Nanobody design against a Pseudorhodobacter DUF5333 protein

The target is a DUF5333 domain-containing protein from Pseudorhodobacter sp., and the sequence used here may represent just one domain of it.

Target sequence: MTKIWPVFLIAATLAMGPALAEGKVPLPQEAHINDQLIAAAAGDILRHTCPTLEARTFVVLTKLAQLKSYTRAQGYDEAEVKLFLKDKAQKARIKASAKAYLSAAGALPDNPDSYCAAGEAEIAKGTQVGSLLRSTK

The binder is a nanobody (VHH) of 118 residues, numbered sequentially along the chain.

Starting sequence: QVQLQESGGGLVQAGGSLRLSCAASAAPFIFPVMGWYRQAPGKERAAAAAASSSGLKGAADSVKGRFTISRDNAKNTVYLQMNSLKPEDTAVYYCAALLNLDDQLDYWGQGTQVTVSS

Predicted structure:
Amino acid sequence: MTKIWPVFLIAATLAMGPALAEGKVPLPQEAHINDQLIAAAAGDILRHTCPTLEARTFVVLTKLAQLKSYTRAQGYDEAEVKLFLKDKAQKARIKASAKAYLSAAGALPDNPDSYCAAGEAEIAKGTQVGSLLRSTK
Amino acid sequence: QVQLQESGGGLVQAGGSLRLSCAASAAPFIFPVMGWYRQAPGKERAAAAAASSSGLKGAADSVKGRFTISRDNAKNTVYLQMNSLKPEDTAVYYCAALLNLDDQLDYWGQGTQVTVSS
């Protein structure tokens, strides 16, 4: 039996060109903005649930300022970003995603100490969530 | 070259107030983020409060509701109003400013002592 692959190389080359279509994606679907907001929401849950975790204020503010610069660079209008951030359904979705992240990291809603352990692990691993926090222990 | 000059530290009784100022001299630009770190005896330096040039503000949970940060961008100056001071607020307070939005702080003041007696 012979292998017959030369024809697929030509088709694969042509299919790889569609990439960076013009225009901005809708805010709920823009990966970078939503990933940053989910990480911030996860950090906020941790600092409010675990008394030995504190926000790194300058780091948090710096990342928010960077995110604001990013939204302008991507062409989002300031008013539409403000409406997105204030939207109750979007805030609930981001918070739910943050809870799912923390659940995967070992945080259990019926065990507040598990949030401290999750936050300490995030700090030790140097994750995006961990970079927002310091431990007072 | 750019220098951060702190003022307003000193000795105060618990429950008292102080206002810190930090002016950036010789800066041909407005810093994206300015604010205050503090270092208590035997502790690591930790952020107390910060403000962006666009009006975003943040403060450590331990000082929220007691400390208020503000900026005057035209004067390249940041202020920290410290009310209801506690002995635990005793620290050297450092002004800090970011030139760019990396996660590094580019400029530091020399620090001003705040001492809160019980």

The site is mostly helical, comprising target R47 and a stretch from T57 to S69, with R134 on a strand. All structures and binding outcomes here are computational estimates, and none has been measured. Each round mutates the parent sequence, meaning the best design so far, and is judged against it.

Round 1. A51P and S52R change neighboring CDR2 residues that only graze target L61. With both, the binder is predicted to hold the target more loosely than the parent sequence does. The variant has no reliable pose, so its contacts are unknown. Proline may strain the backbone, or arginine may be too bulky here, but the pair cannot be separated.

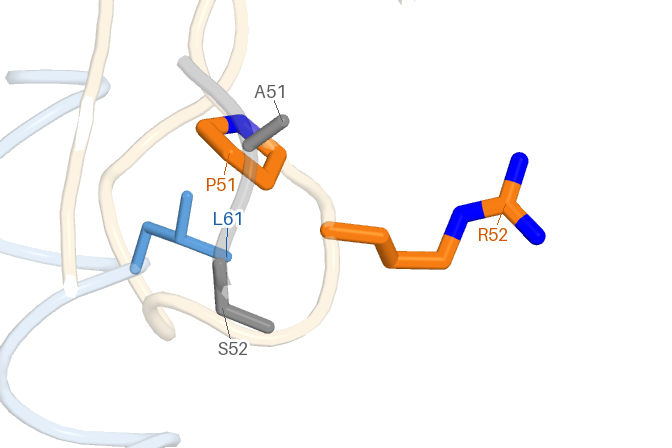
A51P and S52R near target L61, overlaid on the parent's pose, with old side chains gray, new ones orange and target residues blue. Each close-up shows one of several predicted models, with close polar atoms joined by dashes; the description keeps to bonds found in a majority of the models.

Round 2. G35I in CDR1 and A51L in CDR2 replace small residues that brush target F58 and L61, respectively. Together they reduce predicted affinity. The model cannot place this binder with confidence. Either larger side chain could crowd the interface or disturb the nanobody's own packing.

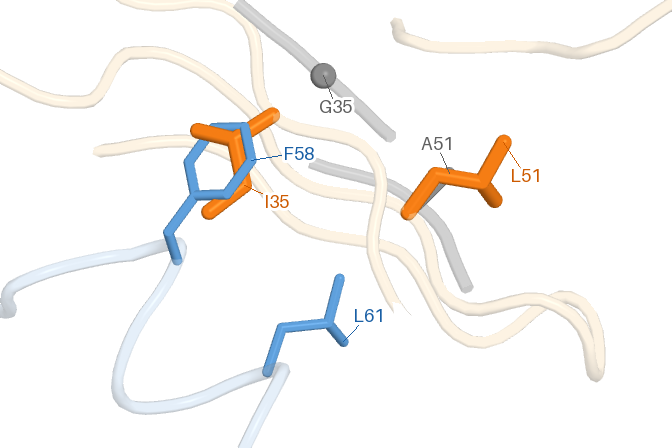
G35I and A51L with target F58 and L61, overlaid on the parent's pose.

Round 3. F29I changes a CDR1 residue that has no steady contact with the target. The variant is predicted to stick about as well as the parent sequence. Isoleucine makes no lasting contact either, which probably explains the indifference. The mutation is not kept.

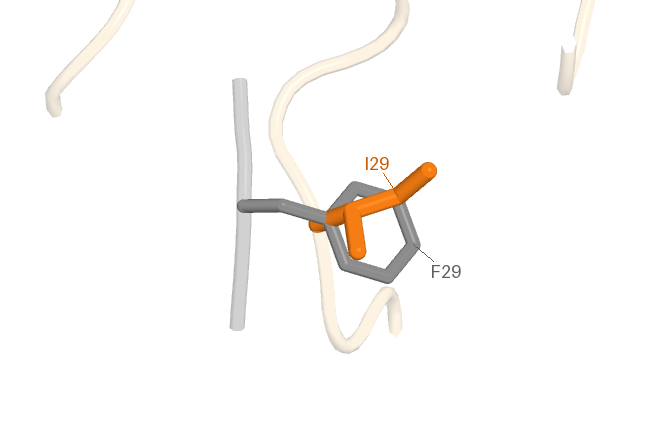
F29I, with no target residue near enough to draw.

Round 4. K57T and G58A both lie in CDR2, where the lysine skims target L61 and the glycine skims target T57 and L61. Should the binder carry both, its affinity is expected to hold roughly steady. The threonine still skims L61, while the alanine packs against it. In CDR3, however, L98 loses its packing on target T62, and L101 loses its packing on A65 and its backbone hydrogen bond to Q66. Gains and losses may cancel, and the parent stays.

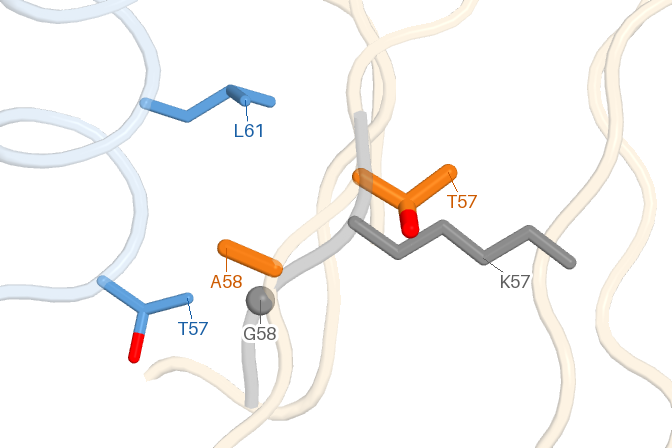
K57T and G58A beside target T57 and L61.

Round 5. K57R alone alters the binder lysine that lightly touches target L61. The predicted bottom line is that binding is essentially unaffected. Arginine keeps the positive charge and the same marginal contact, suggesting that this side chain contributes little. The parent is retained.

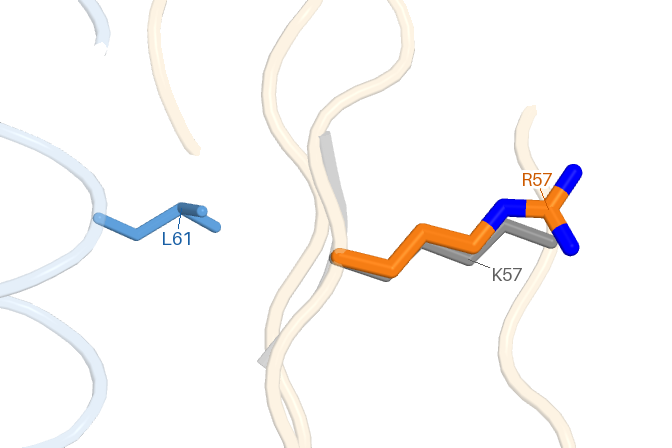
K57R beside target L61.

Round 6. G58S replaces the CDR2 glycine near target T57 and L61. L101S replaces a CDR3 leucine that packs on target A65 and Q66 and makes a backbone hydrogen bond to Q66. After these mutations, the modelled grip is looser than the parent's. No dependable pose emerges. Losing the leucine's nonpolar surface is a plausible cause, though G58S could also contribute.

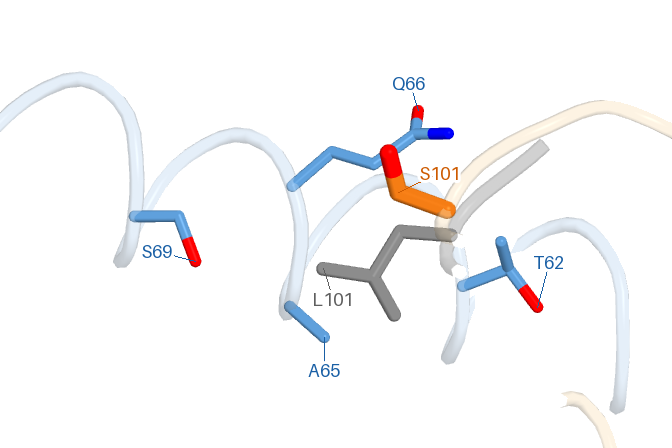
L101S with target T62, A65, Q66 and S69, overlaid on the parent's pose.

Round 7. L105Y changes a CDR3 leucine that rests against target F58. The substitution lowers computed affinity and leaves the binding pose uncertain. Aromatic rings often pair well, but several binder side chains already surround F58, and a rigid tyrosine with a polar tip may not fit among them.

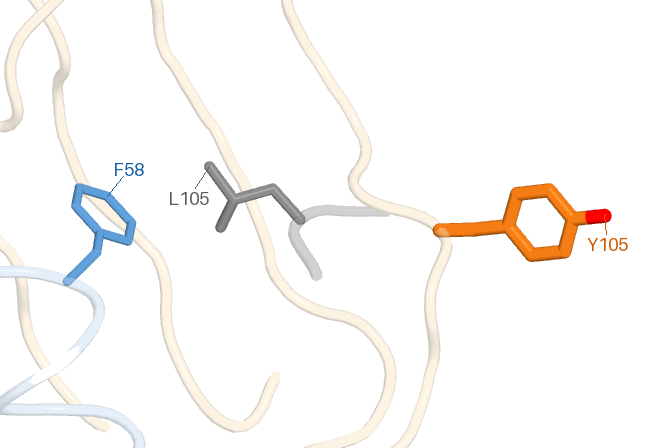
L105Y and target F58, overlaid on the parent's pose.

Round 8. S54G removes a CDR2 side chain from a residue that hydrogen-bonds to and packs against target K68. This binder is predicted to stick about as well as the parent sequence. Glycine makes only glancing contact with K68, and binder L101 loses its packing on target A65. A hydrogen bond to a flexible lysine may be worth little, since water can replace it. The parent is unchanged.

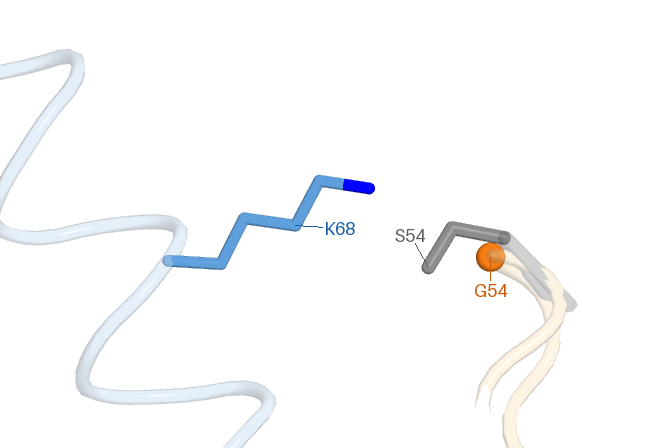
S54G beside target K68.

Round 9. G58L changes the CDR2 glycine that lies just within reach of target T57 and L61. With this mutation, affinity is expected to rise. The leucine packs on target T57 and V60, while binder A50 gains packing on target L61 and binder L56 on target A65. It probably covers nonpolar helix surface that glycine leaves bare, helping CDR2 settle. This variant becomes the parent sequence.

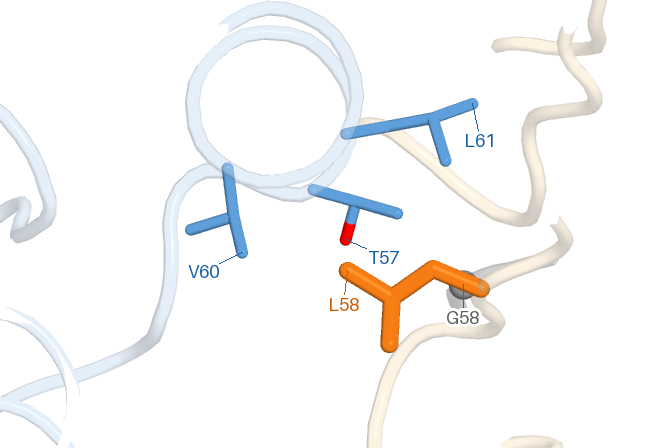
G58L with target T57, V60 and L61.

Round 10. L56R replaces the CDR2 leucine lying against target L64 and A65. The computed result is much poorer binding. Arginine keeps the contact with L64 but not A65. Binder V33 picks up target L61, but binder A50 loses it, and S54 loses a backbone hydrogen bond to target K68. A long, charged side chain likely suits this nonpolar patch badly, especially with the positive K68 nearby.

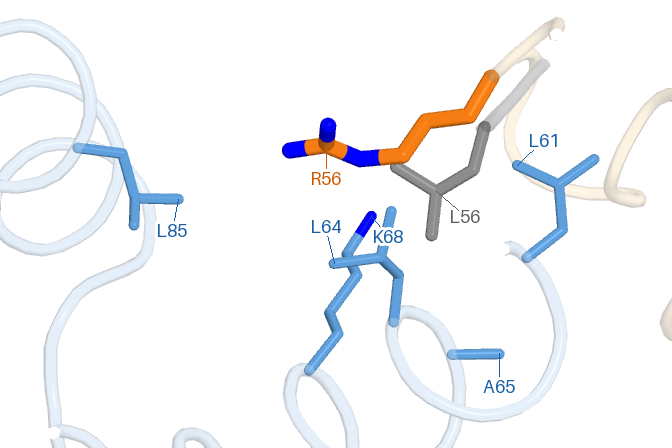
L56R among target L61, L64, A65, K68 and L85.

Round 11. L56F changes the same leucine on target L64 and A65. The binder is predicted to hold on far more loosely than the parent sequence does, and no convincing pose is found. Phenylalanine and arginine both fare badly here, so hydrophobicity alone seems insufficient. The spot appears to need leucine's size and shape too.

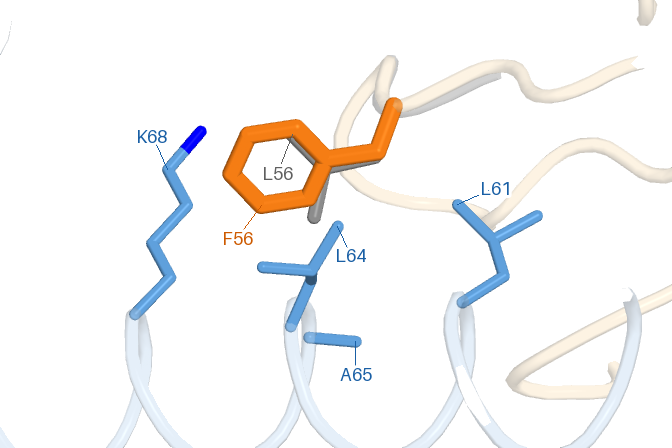
L56F with target L61, L64, A65 and K68.

Round 12. D102N changes a CDR3 aspartate at the fringe of target T62 and Q66. The substitution greatly enhances predicted affinity. Asparagine has no steady target contact, so the contacts do not explain the gain. Removing a negative charge might ease the cost of shedding water or alter the loop's shape. D102N joins G58L in the parent sequence.

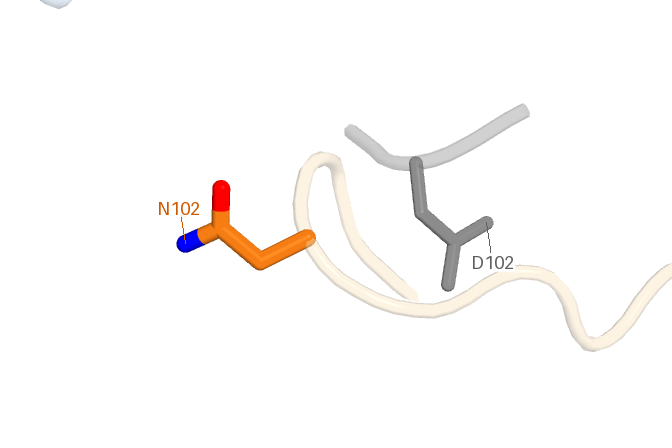
D102N, with the old binder overlaid on the new pose and no target residue near enough to draw.

Round 13. L98D replaces a CDR3 leucine that packs against target F58 and T62. This binder is predicted to stick far worse than the parent sequence. Aspartate hydrogen-bonds to T62, and binder S54 packs on target K68, but the leucine's packing is gone. A new hydrogen bond probably cannot repay that loss and the cost of placing a charge beside F58.

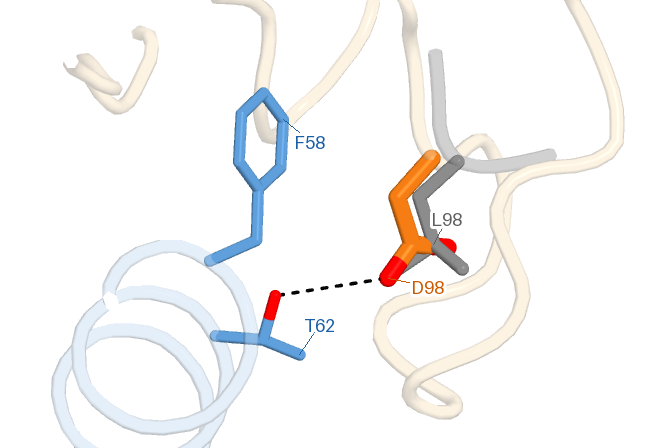
L98D with target F58 and T62.

Round 14. S54G is paired with D106H. The CDR2 serine now only brushes target K68, and the CDR3 aspartate has no steady target contact. Should the binder carry both mutations, its affinity is expected to rise. Glycine still brushes K68, while histidine packs on target F58. That new contact is a plausible explanation, as S54G was neutral in an earlier parent, but D106H is never tested alone. Both are carried forward.

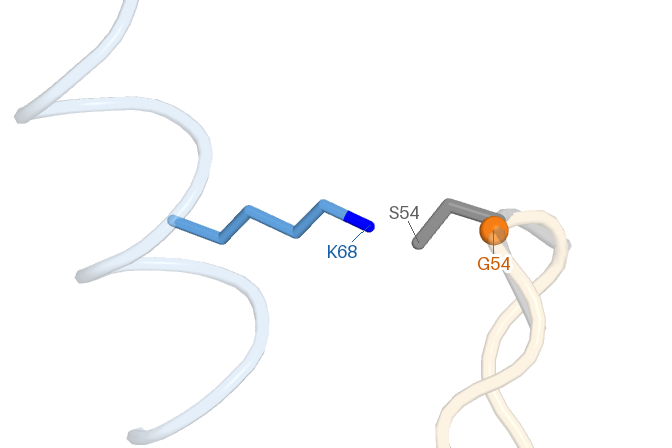
S54G next to target K68.

Round 15. V33F changes a CDR1 valine nestled against target F58, L61 and T62. The predicted bottom line is much poorer binding. The variant cannot be confidently positioned on the target. Valine probably fills the available space already, leaving no room for a phenyl ring, and the parent stands.

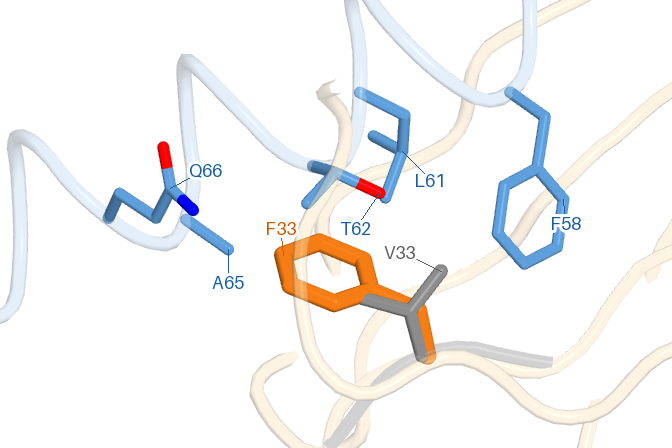
V33F with target F58, L61, T62, A65 and Q66, overlaid on the parent's pose.

The best design overall comes from round 14 and carries S54G, G58L, D102N and D106H. It is predicted to bind far better than the starting design, with a confidently modelled interface.

Final sequence: QVQLQESGGGLVQAGGSLRLSCAASAAPFIFPVMGWYRQAPGKERAAAAAASSGGLKLAADSVKGRFTISRDNAKNTVYLQMNSLKPEDTAVYYCAALLNLNDQLHYWGQGTQVTVSS

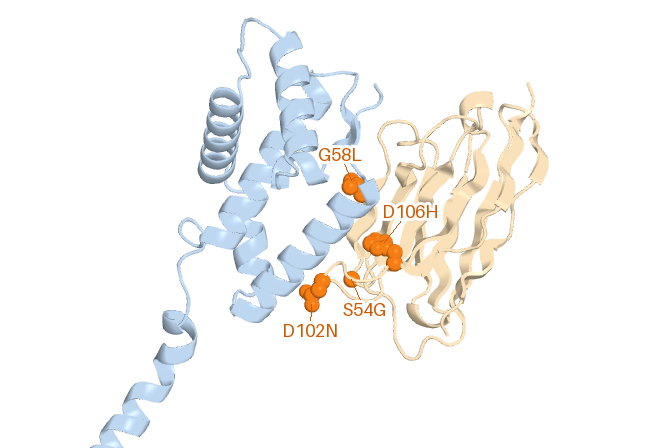
The final complex, with the target pale blue, the binder pale orange and side chains that differ from the start as orange spheres.

The predictions favor a close-fitting, largely nonpolar surface centered on target F58, which is surrounded by binder V33, Y37, A47, A50, A96, L98 and H106. Along the helix they favor binder leucines: at 58 against target T57, V60 and L61, at 56 against L64 and A65, at 98 against F58 and T62, and at 101 against A65 and Q66. Binder D61 forms a salt bridge with target R47, and A46 packs on target R134, though neither is tested by mutation. Asparagine is preferred to aspartate at binder position 102, while 29, 54 and 57 tolerate the changes tried.

The predictions argue against aromatic replacements at binder positions 33, 56 and 105, and against trading leucine for the charged residues tried at 56 and 98. Paired mutations also suggest caution in enlarging 35, 51 or 52, or shrinking 101. Added bulk appears to help where it covers open target surface and to hurt where the fit is already snug.